Scientist: The target is the thiosulfate sulfurtransferase GlpE from Gammaproteobacteria: MQRHFKHISVEDARSLMAEEAVQLVDIRDPDSHAQNHIQGSIRVDNQNLKEFLDQADRKVPLIVYCYHGNASQSAAEFMGQQGFEQAYSLDGGFKRWHDLSQMDHSG

The starting antibody Fv is: VH: EVQLVESGGGLVKPGGSLKLSCAASGFDIDRYLMSWVRQTPEKRLEWVAMIWNSGDLKYYPDSVKGRFTISRDNAKNTLYLQMSSLRSEDTAMYYCARVNVFQGIDYWGQGTLVTVSA VL: DIQMTQSPASQSASLGESVTITCLASQTLLFSLAWYQQKPGKSPQLLIYAADILADGVPSRFSGSGSGTKFSFKISSLQAEDFVSYYCQQYRVLPYTFGGGTKLEIK

Predicted structure:
């Protein structure tokens, strides 16, 4: 069975974001997104999914994240099926992203 | 409160036609992919149709393709299933279903019974 | 099509015991697996999605685990209302497919 998404590490996601425009999608609950999220990310749920899909550029890389990197694999697979040419799931999710960001500023 | 209420089931002879309706309340169906799922007398669950928010994209398994048509009227908050060329194996409880592509089916209706018998 | 093999087809247990139900998928689902409960004469209700996330309002005695092709559903400390039917369902690809169901009966 062909996969329609790829894994991406936090380190590689940072590199990609530094080199290109990237679409970041948060599939966590609204309260979690409101408390803290990756800067520039858009929370997507079923209520705004149609608007997101109608407006999104399928040629721009898409990174999907959740809490820990599990559910985002299924969501990234769905996005790839919708024609996103480079759909990624963020390994470790927001948890790993946040942990690495804290280590970068430990001083 | 989310509710899905199906109607239009009944007894029909093989080769016949029937149109099912599903009235939605508590949410706007124009925000969701919607589906029909049936449960056979043997209690097997079988997906039979899916329709996108716009209504332009529709999907069916081979078992019903060409015989069933899913449609929606977003202004009336209503989902439909037009069934034709009915066969005895189409006998089932038909459920209206709200699809969350990240969660599967998050709400099911009460069901409407379709019996196809000579 | 992805075939879902659910076992056991039926299971007897006593109040307060734990039970485990399994689903095997013929192809990887990643994490796109849901578990439904169906009480007699009622429609299915979502219990678990993304393999291990409890739907809102579902008691913590229910749990799910697994990824890929092997998934488990567990009920701890069985209550009288739990002796009903359960189904798994994959939602990675169309056609969506369901396990054959498990009927849980009180001893």
């Amino acid at each position: 069975m062909q996969r329609h998404f790829k894994h991406i590490s936090v380190e590689d996601a940072r590199s990609l974001m530094a080199e290109e425009a990237v679409q970041l999608v948060d599939i966590r609950d609204p309260d979690s997104h409101a408390q803290n999220h990756i800067q520039g990310s858009i929370r997507v749920d079923n209520q705004n999914l149609k608007e997101f899909l109608d407006q999104a550029d399928r040629k721009v890389p898409l990174i999907v994240y959740c809490y820990h990197g599990n559910a985002s694999q299924s969501a990234a697979e769905f996005m790839g099926q919708q024609g996103f040419e480079q759909a990624y799931s963020l390994d470790g999710g927001f948890k790993r992203w946040h942990d690495l960001s804290q280590m970068d500023h430990s001083g | 409160e989310v509710q899905l209420v199906e109607s239009g089931g009944g007894l029909v002879k093989p080769g016949g036609s029937l149109k099912l309706s599903c009235a939605a309340s508590g949410f706007d169906i124009d925000r969701y992919l919607m589906s029909w799922v049936r449960q056979t007398p043997e209690k097997r669950l079988e997906w039979v149709a899916m329709i996108w928010n716009s209504g332009d994209l529709k999907y069916y398994p081979d078992s019903v393709k060409g015989r069933f048509t899913i449609s929606r009227d977003n202004a009336k908050n209503t989902l439909y299933l037009q069934m034709s060329s009915l066969r005895s194996e189409d006998t089932a409880m038909y459920y209206c279903a709200r699809v969350n592509v990240f969660q599967g089916i998050d709400y099911w209706g009460q069901g409407t019974l379709v019996t196809v018998s000579a | 099509d992805i075939q879902m093999t659910q076992s056991p087809a039926s299971q007897s247990a006593s109040l307060g015991e734990s039970v485990t139900i399994t689903c095997l998928a013929s192809q990887t689902l990643l994490f796109s697996l849901a578990w439904y409960q169906q009480k007699p004469g009622k429609s299915p209700q979502l219990l678990i999605y993304a393999a291990d996330i409890l739907a809102d309002g579902v008691p913590s005695r229910f749990s799910g685990s697994g990824s890929g092709t092997k998934f488990s559903f567990k009920i701890s400390s069985l209550q009288a209302e739990d002796f009903v039917s359960y189904y798994c369902q994959q939602y990675r690809v169309l056609p969506y497919t369901f396990g054959g169901g498990t009927k849980l009966e009180i001893k």

Where does it sit?

Colleague: VH meets the target's V44 to Q47 loop and helical residues including L49, K50, A75 and F78. VL covers N70 to E77 and the N-terminus. Numbering is sequential along each chain; antibody residues carry VH or VL, and bare ones are the target's. All structures and binding effects here are computed, not measured.

Scientist: Take R to K at position 31 and N to F at 53, both in VH. The arginine contacts Q47 and salt-bridges to E51; the asparagine rests on K50. Does the pair favour binding or disfavour it?

Colleague: The prediction strongly favours it, making this the working design. VH K31 loses the salt bridge, but VH F53 reaches L49 as well as K50. Added hydrophobic contact probably helps, though the mutations come together.

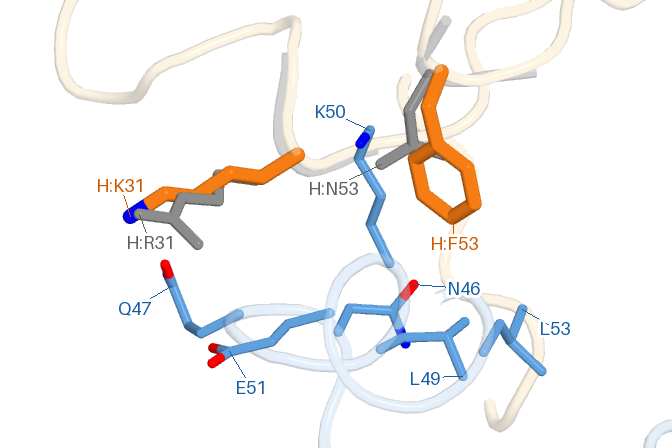
VH R31K and N53F near Q47, L49, K50 and E51, with old side chains gray, new ones orange and target residues blue. Here and below, any dashes link polar atoms that lie close in one sampled model; only those that persist from model to model count as bonds in the text.

Scientist: VL F31 lies against N70 and Q73. With F to M there, should we expect to keep, gain or lose binding?

Colleague: Likely to lose it. Methionine holds N70 but not Q73, suggesting a broad ring spans them better.

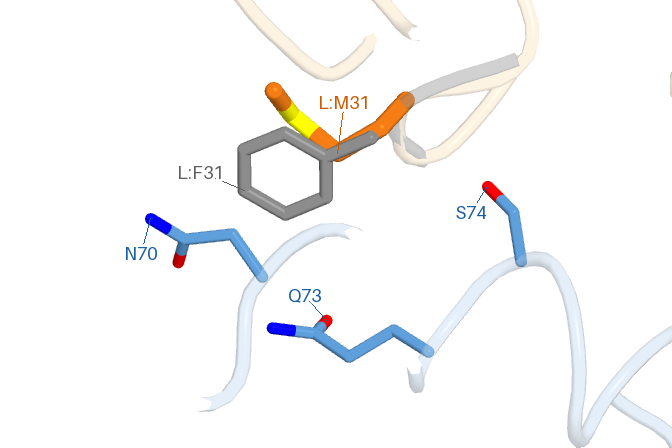
VL F31M beside N70, Q73 and S74.

Scientist: Evaluate VH Y to Q at 32, N to Q at 100 and F to Q at 102, plus VL S to N at 32. The first two touch N46, the phenylalanine V44, D45 and A75, and the serine S74. Better, worse or equivalent?

Colleague: A far worse predicted binder, with no reliable pose. Replacing two interface rings with polar side chains may be responsible.

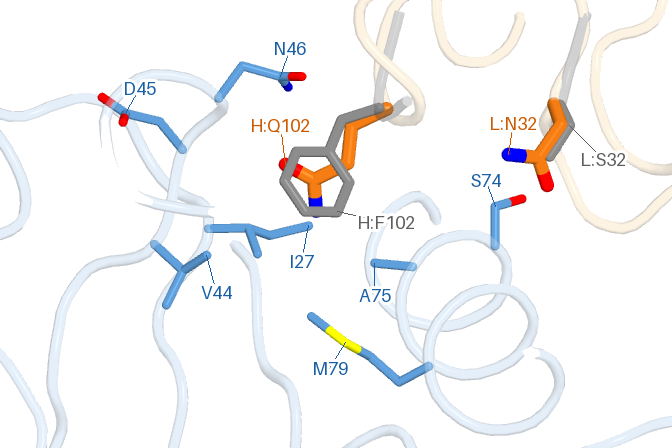
VH F102Q and VL S32N, overlaid on the earlier pose, near V44, D45, S74 and A75.

Scientist: Try VH Y to E at 32 and F to M at 102, with VL L to F at 30 and F to H at 31. The leucine touches R3, F5 and E77; the others cover N46, A75 and Q73, respectively. Favourable?

Colleague: Strongly unfavourable in the prediction. The placement is uncertain, so no single mutation can be blamed.

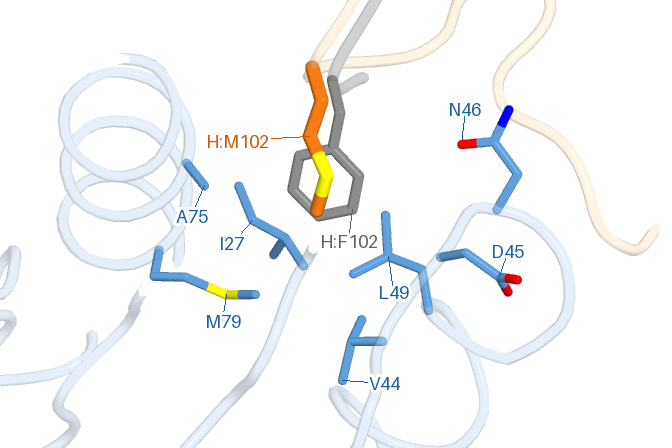
VH F102M near I27, V44, D45 and A75.

Scientist: VH V101 nestles against L49 and F78. Mutate V to L there, and in VL, L to F at 29, F to N at 31 and A to V at 50, which adjoin S74, N70 and A71, respectively. Keep, gain or lose?

Colleague: A large loss is expected, without a trustworthy pose. Three side chains grow, so crowding is possible.

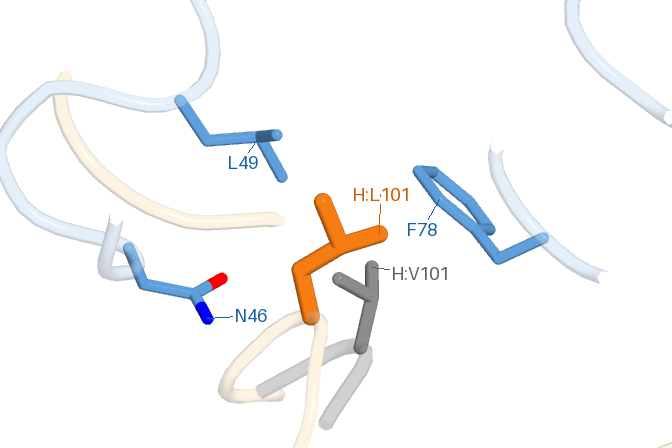
VH V101L, overlaid on the earlier pose, near N46, L49 and F78.

Scientist: Evaluate VH F to Y at 102, on V44, D45 and A75, with VL R to L at 92. The arginine touches M1 and Q81 and salt-bridges to E77.

Colleague: A worse predicted binder. Tyrosine trades V44 for I27, and leucine keeps only packing on E77. Losing the charge pair may matter, as may adding a hydroxyl to a largely nonpolar patch.

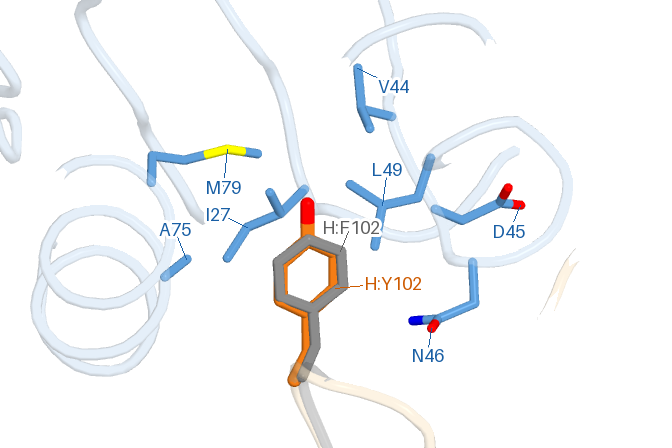
VH F102Y near I27, V44, D45 and A75.

Scientist: Do VH K to L at 31 and VL L to E at 29 favour binding? The lysine grazes N46 and Q47, the leucine S74.

Colleague: They are predicted to disfavour it strongly. Glutamate forms a salt bridge with R3, but VL L30 leaves F5 and E77, and VL F31 loses its backbone hydrogen bond to S74. The new bridge apparently cannot repay a disturbed loop.

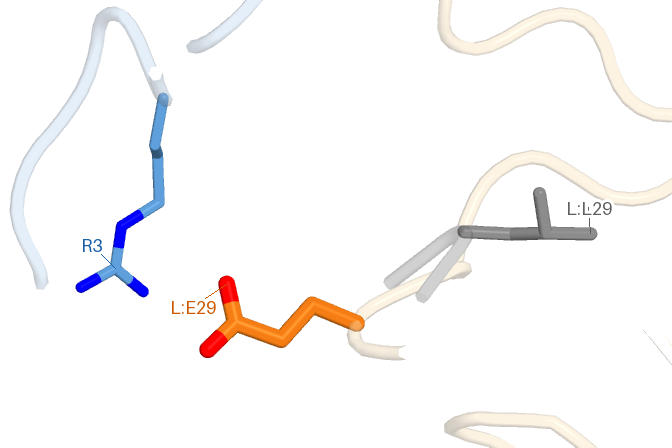
VL L29E near R3, with the old binder overlaid on the new pose.

Scientist: What about VL F to H at 31 alone, on N70 and Q73: keep, gain or lose?

Colleague: Likely to lose binding. Like methionine, histidine gives up Q73, so a smaller, more polar ring seems insufficient.

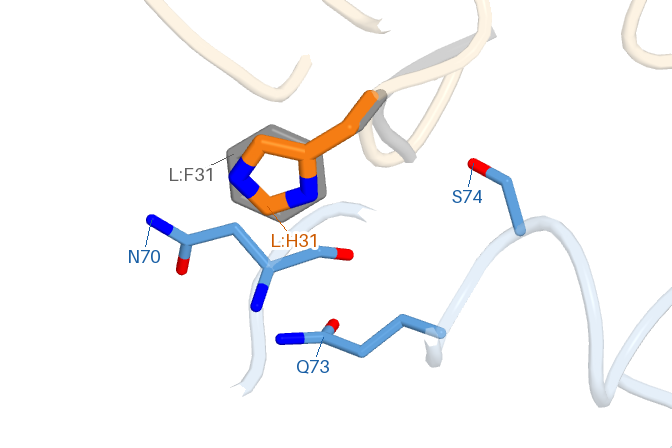
VL F31H beside N70, Q73 and S74.

Scientist: Evaluate VH N to H at 100 and V to A at 101. Both hydrogen-bond to N46, the valine through its backbone while touching L49 and F78.

Colleague: Worse, by prediction. Both bonds survive, but alanine falls short of L49, which may explain the decline.

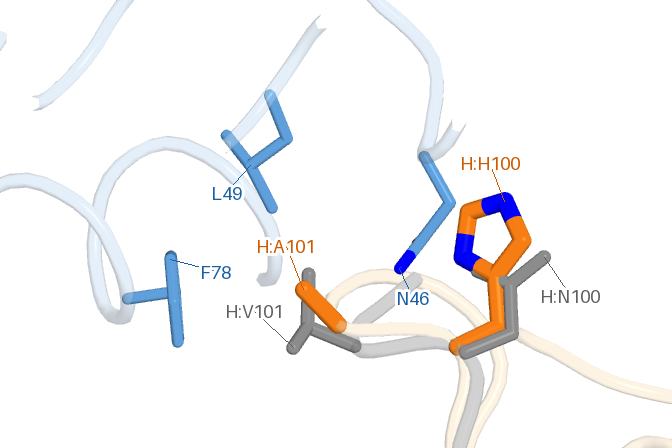
VH N100H and V101A near N46, L49 and F78.

Scientist: Does VH F to W at 102, against V44, D45 and A75, favour binding?

Colleague: The prediction disfavours it. Tryptophan adds I27, but VH V101 loses its backbone bond to N46. The bulkier ring may displace its neighbour.

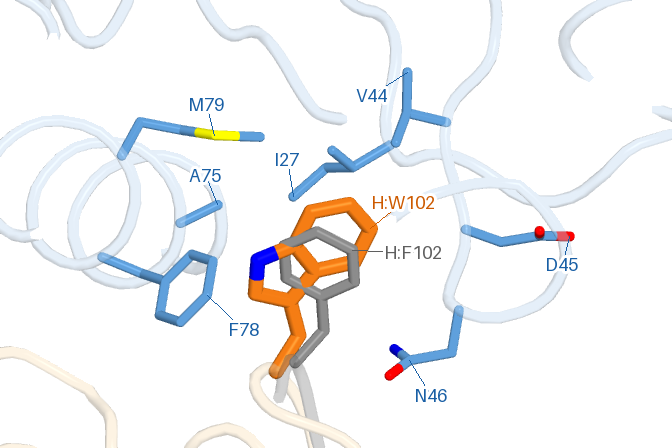
VH F102W among I27, V44, D45, N46 and A75.

Scientist: Consider VH D to G at 30, which brushes K50, and F to L at 102, on A75. Add VL L to G at 30 and R to P at 92, both on E77. Keep, gain or lose?

Colleague: Likely a large loss, and no dependable pose emerges. Glycine and proline remove contacting side chains and could reshape the loops.

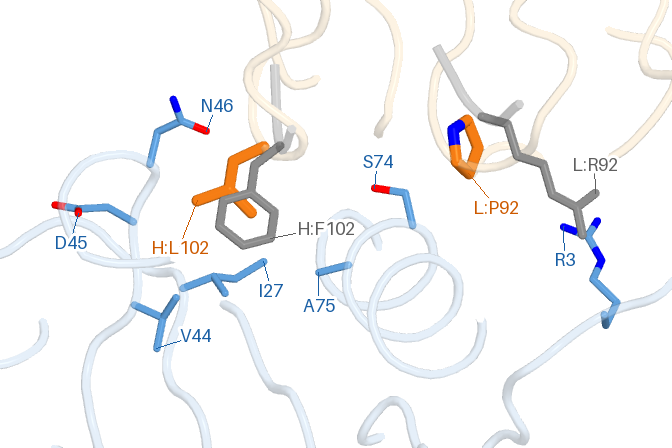
VH F102L and VL R92P near R3, V44, D45 and A75.

Scientist: Evaluate VH F to L at 53, on L49 and K50, with VL D to T at 52, which has no stable contact.

Colleague: A worse predicted binder. Leucine touches the same residues and threonine none, so contacts don't explain it. Perhaps the ring covers more surface.

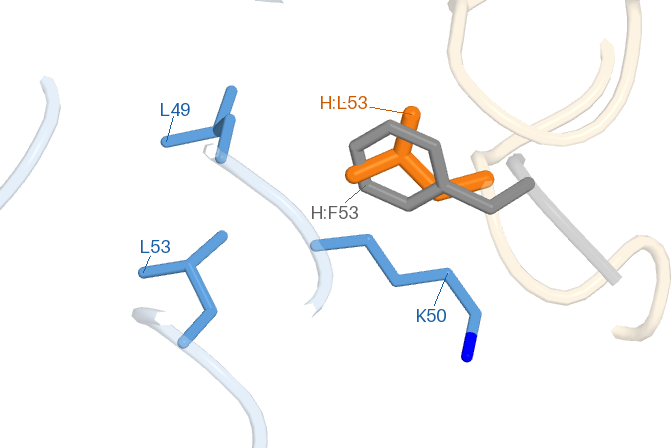
VH F53L beside L49, K50 and L53.

Scientist: Now take VH F back to N at 53, on L49 and K50, and VL S to A at 32, which hydrogen-bonds to S74. Add VH Q to K at 103 and VL A to K at 55, neither in steady contact. Favourable?

Colleague: Strongly unfavourable, as modelled. Asparagine leaves L49 and K50, alanine only skims S74, and neither lysine engages. VH V101 also loses L49. Uncovering that residue is a plausible cause, though not isolated.

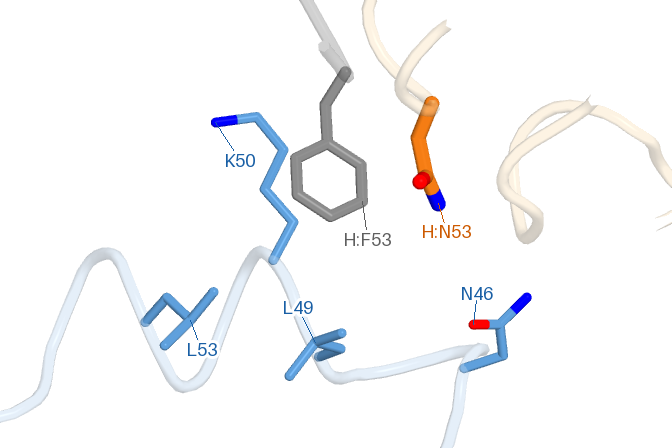
VH F53N near N46, L49, K50 and L53.

Scientist: In VH, pair Y to F at 32, which hydrogen-bonds to Q47, with F to Y at 102, on V44, D45 and A75. Keep, gain or lose?

Colleague: Likely to lose binding. VH F32 touches Q47 without bonding, VH Y102 adds I27, and hydrogen bonds to N46 rearrange. Either hydroxyl change could be at fault.

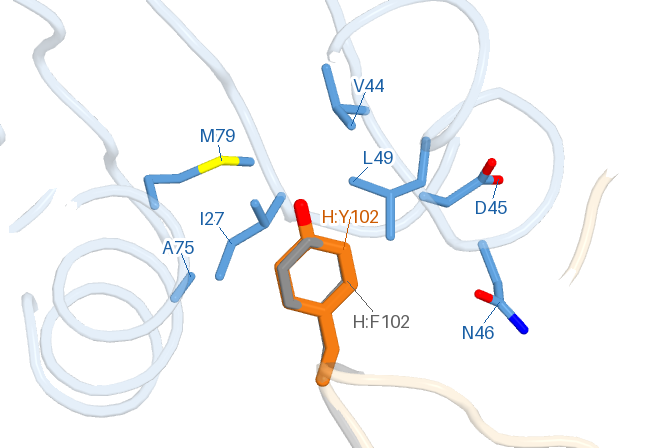
VH F102Y near I27, V44, D45, N46 and A75.

Scientist: Evaluate VH K to Y at 31, grazing Q47, with VL L to M at 30, D to I at 52 and R to K at 92. The leucine and arginine touch E77; the aspartate has no steady partner.

Colleague: A far worse predicted binder. Lysine preserves the charge, but with no credible pose the cause stays unclear.

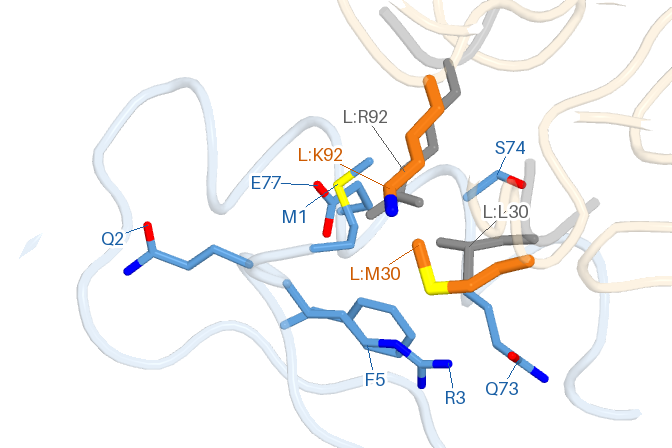
VL L30M and R92K near M1, R3, F5 and E77.

Scientist: Does VL S to A at 32 alone, where serine hydrogen-bonds to S74, favour binding?

Colleague: The prediction favours it, and this becomes the working design. Alanine scarcely meets S74, but VL L30 now packs there, and VH Y32 on Q47. The serine's bonds may not have repaid the cost of shedding water. This mutation's earlier companions probably masked its benefit.

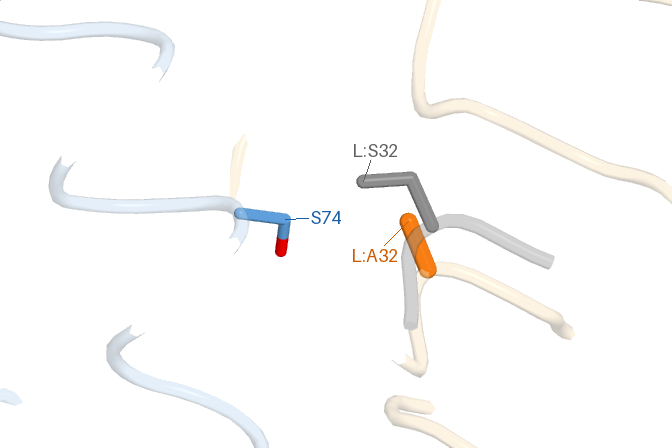
VL S32A beside S74.

Scientist: Try VH Y to R at 32, on N46 and Q47, and VL F to Y at 31, on N70 and Q73. Add VH S to D at 54 and L to K at 57, neither in steady contact. Keep, gain or lose?

Colleague: Likely to gain binding, so all are carried forward. VH R32 hydrogen-bonds to Q47, and VH N100 and V101 regain bonds to N46. VL Y31 holds both partners, while VH D54 and K57 only brush K50 and Q82. Better polar pairing may help, but the credit cannot be divided.

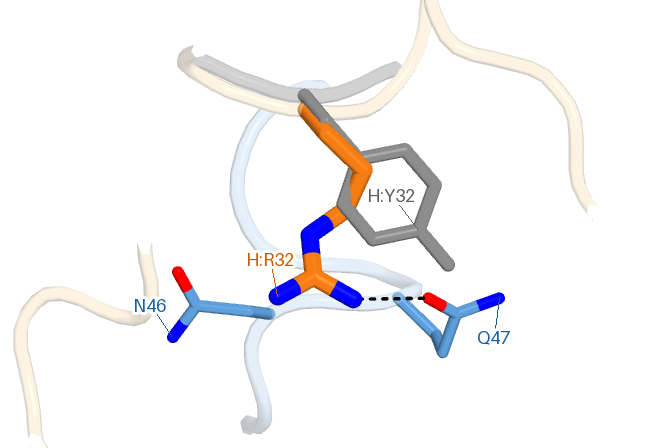
VH Y32R beside N46 and Q47.

Scientist: Which design is best overall?

Colleague: That one, predicted to bind far better than the start, with a confidently modelled interface: VH: EVQLVESGGGLVKPGGSLKLSCAASGFDIDKRLMSWVRQTPEKRLEWVAMIWFDGDKKYYPDSVKGRFTISRDNAKNTLYLQMSSLRSEDTAMYYCARVNVFQGIDYWGQGTLVTVSA VL: DIQMTQSPASQSASLGESVTITCLASQTLLYALAWYQQKPGKSPQLLIYAADILADGVPSRFSGSGSGTKFSFKISSLQAEDFVSYYCQQYRVLPYTFGGGTKLEIK

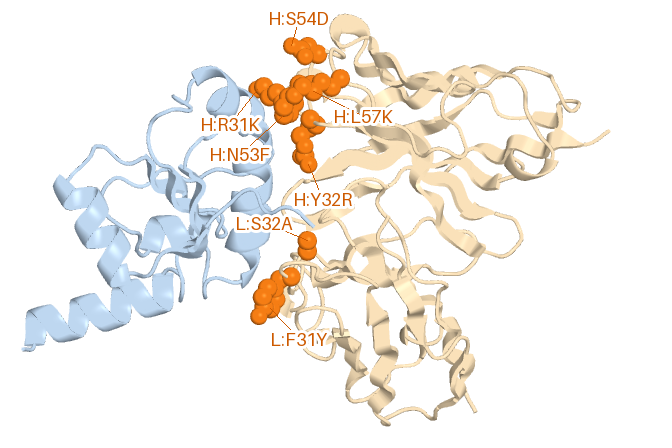
The final complex, target pale blue and binder pale orange, with side chains differing from the start as orange spheres.

Scientist: What does this target want from a binder?

Colleague: The predictions favour a hydrophobic centre: VH F53 over L49, K50 and L53, VH W52 on F78 and Q82, VH V101 against L49 and F78, and VH F102 among I27, V44, D45 and A75. Beside it, VH R32 and N100 supply hydrogen bonds to Q47 and N46. In VL, they favour leucine at 30 on F5 and E77, phenylalanine or tyrosine at 31 across N70 and Q73, alanine at 32, and arginine at 92 paired with E77.

They argue against enlarging VH F102, shrinking VH F53 or V101, putting methionine or histidine at VL 31, and gaining a salt bridge at the expense of neighbouring packing.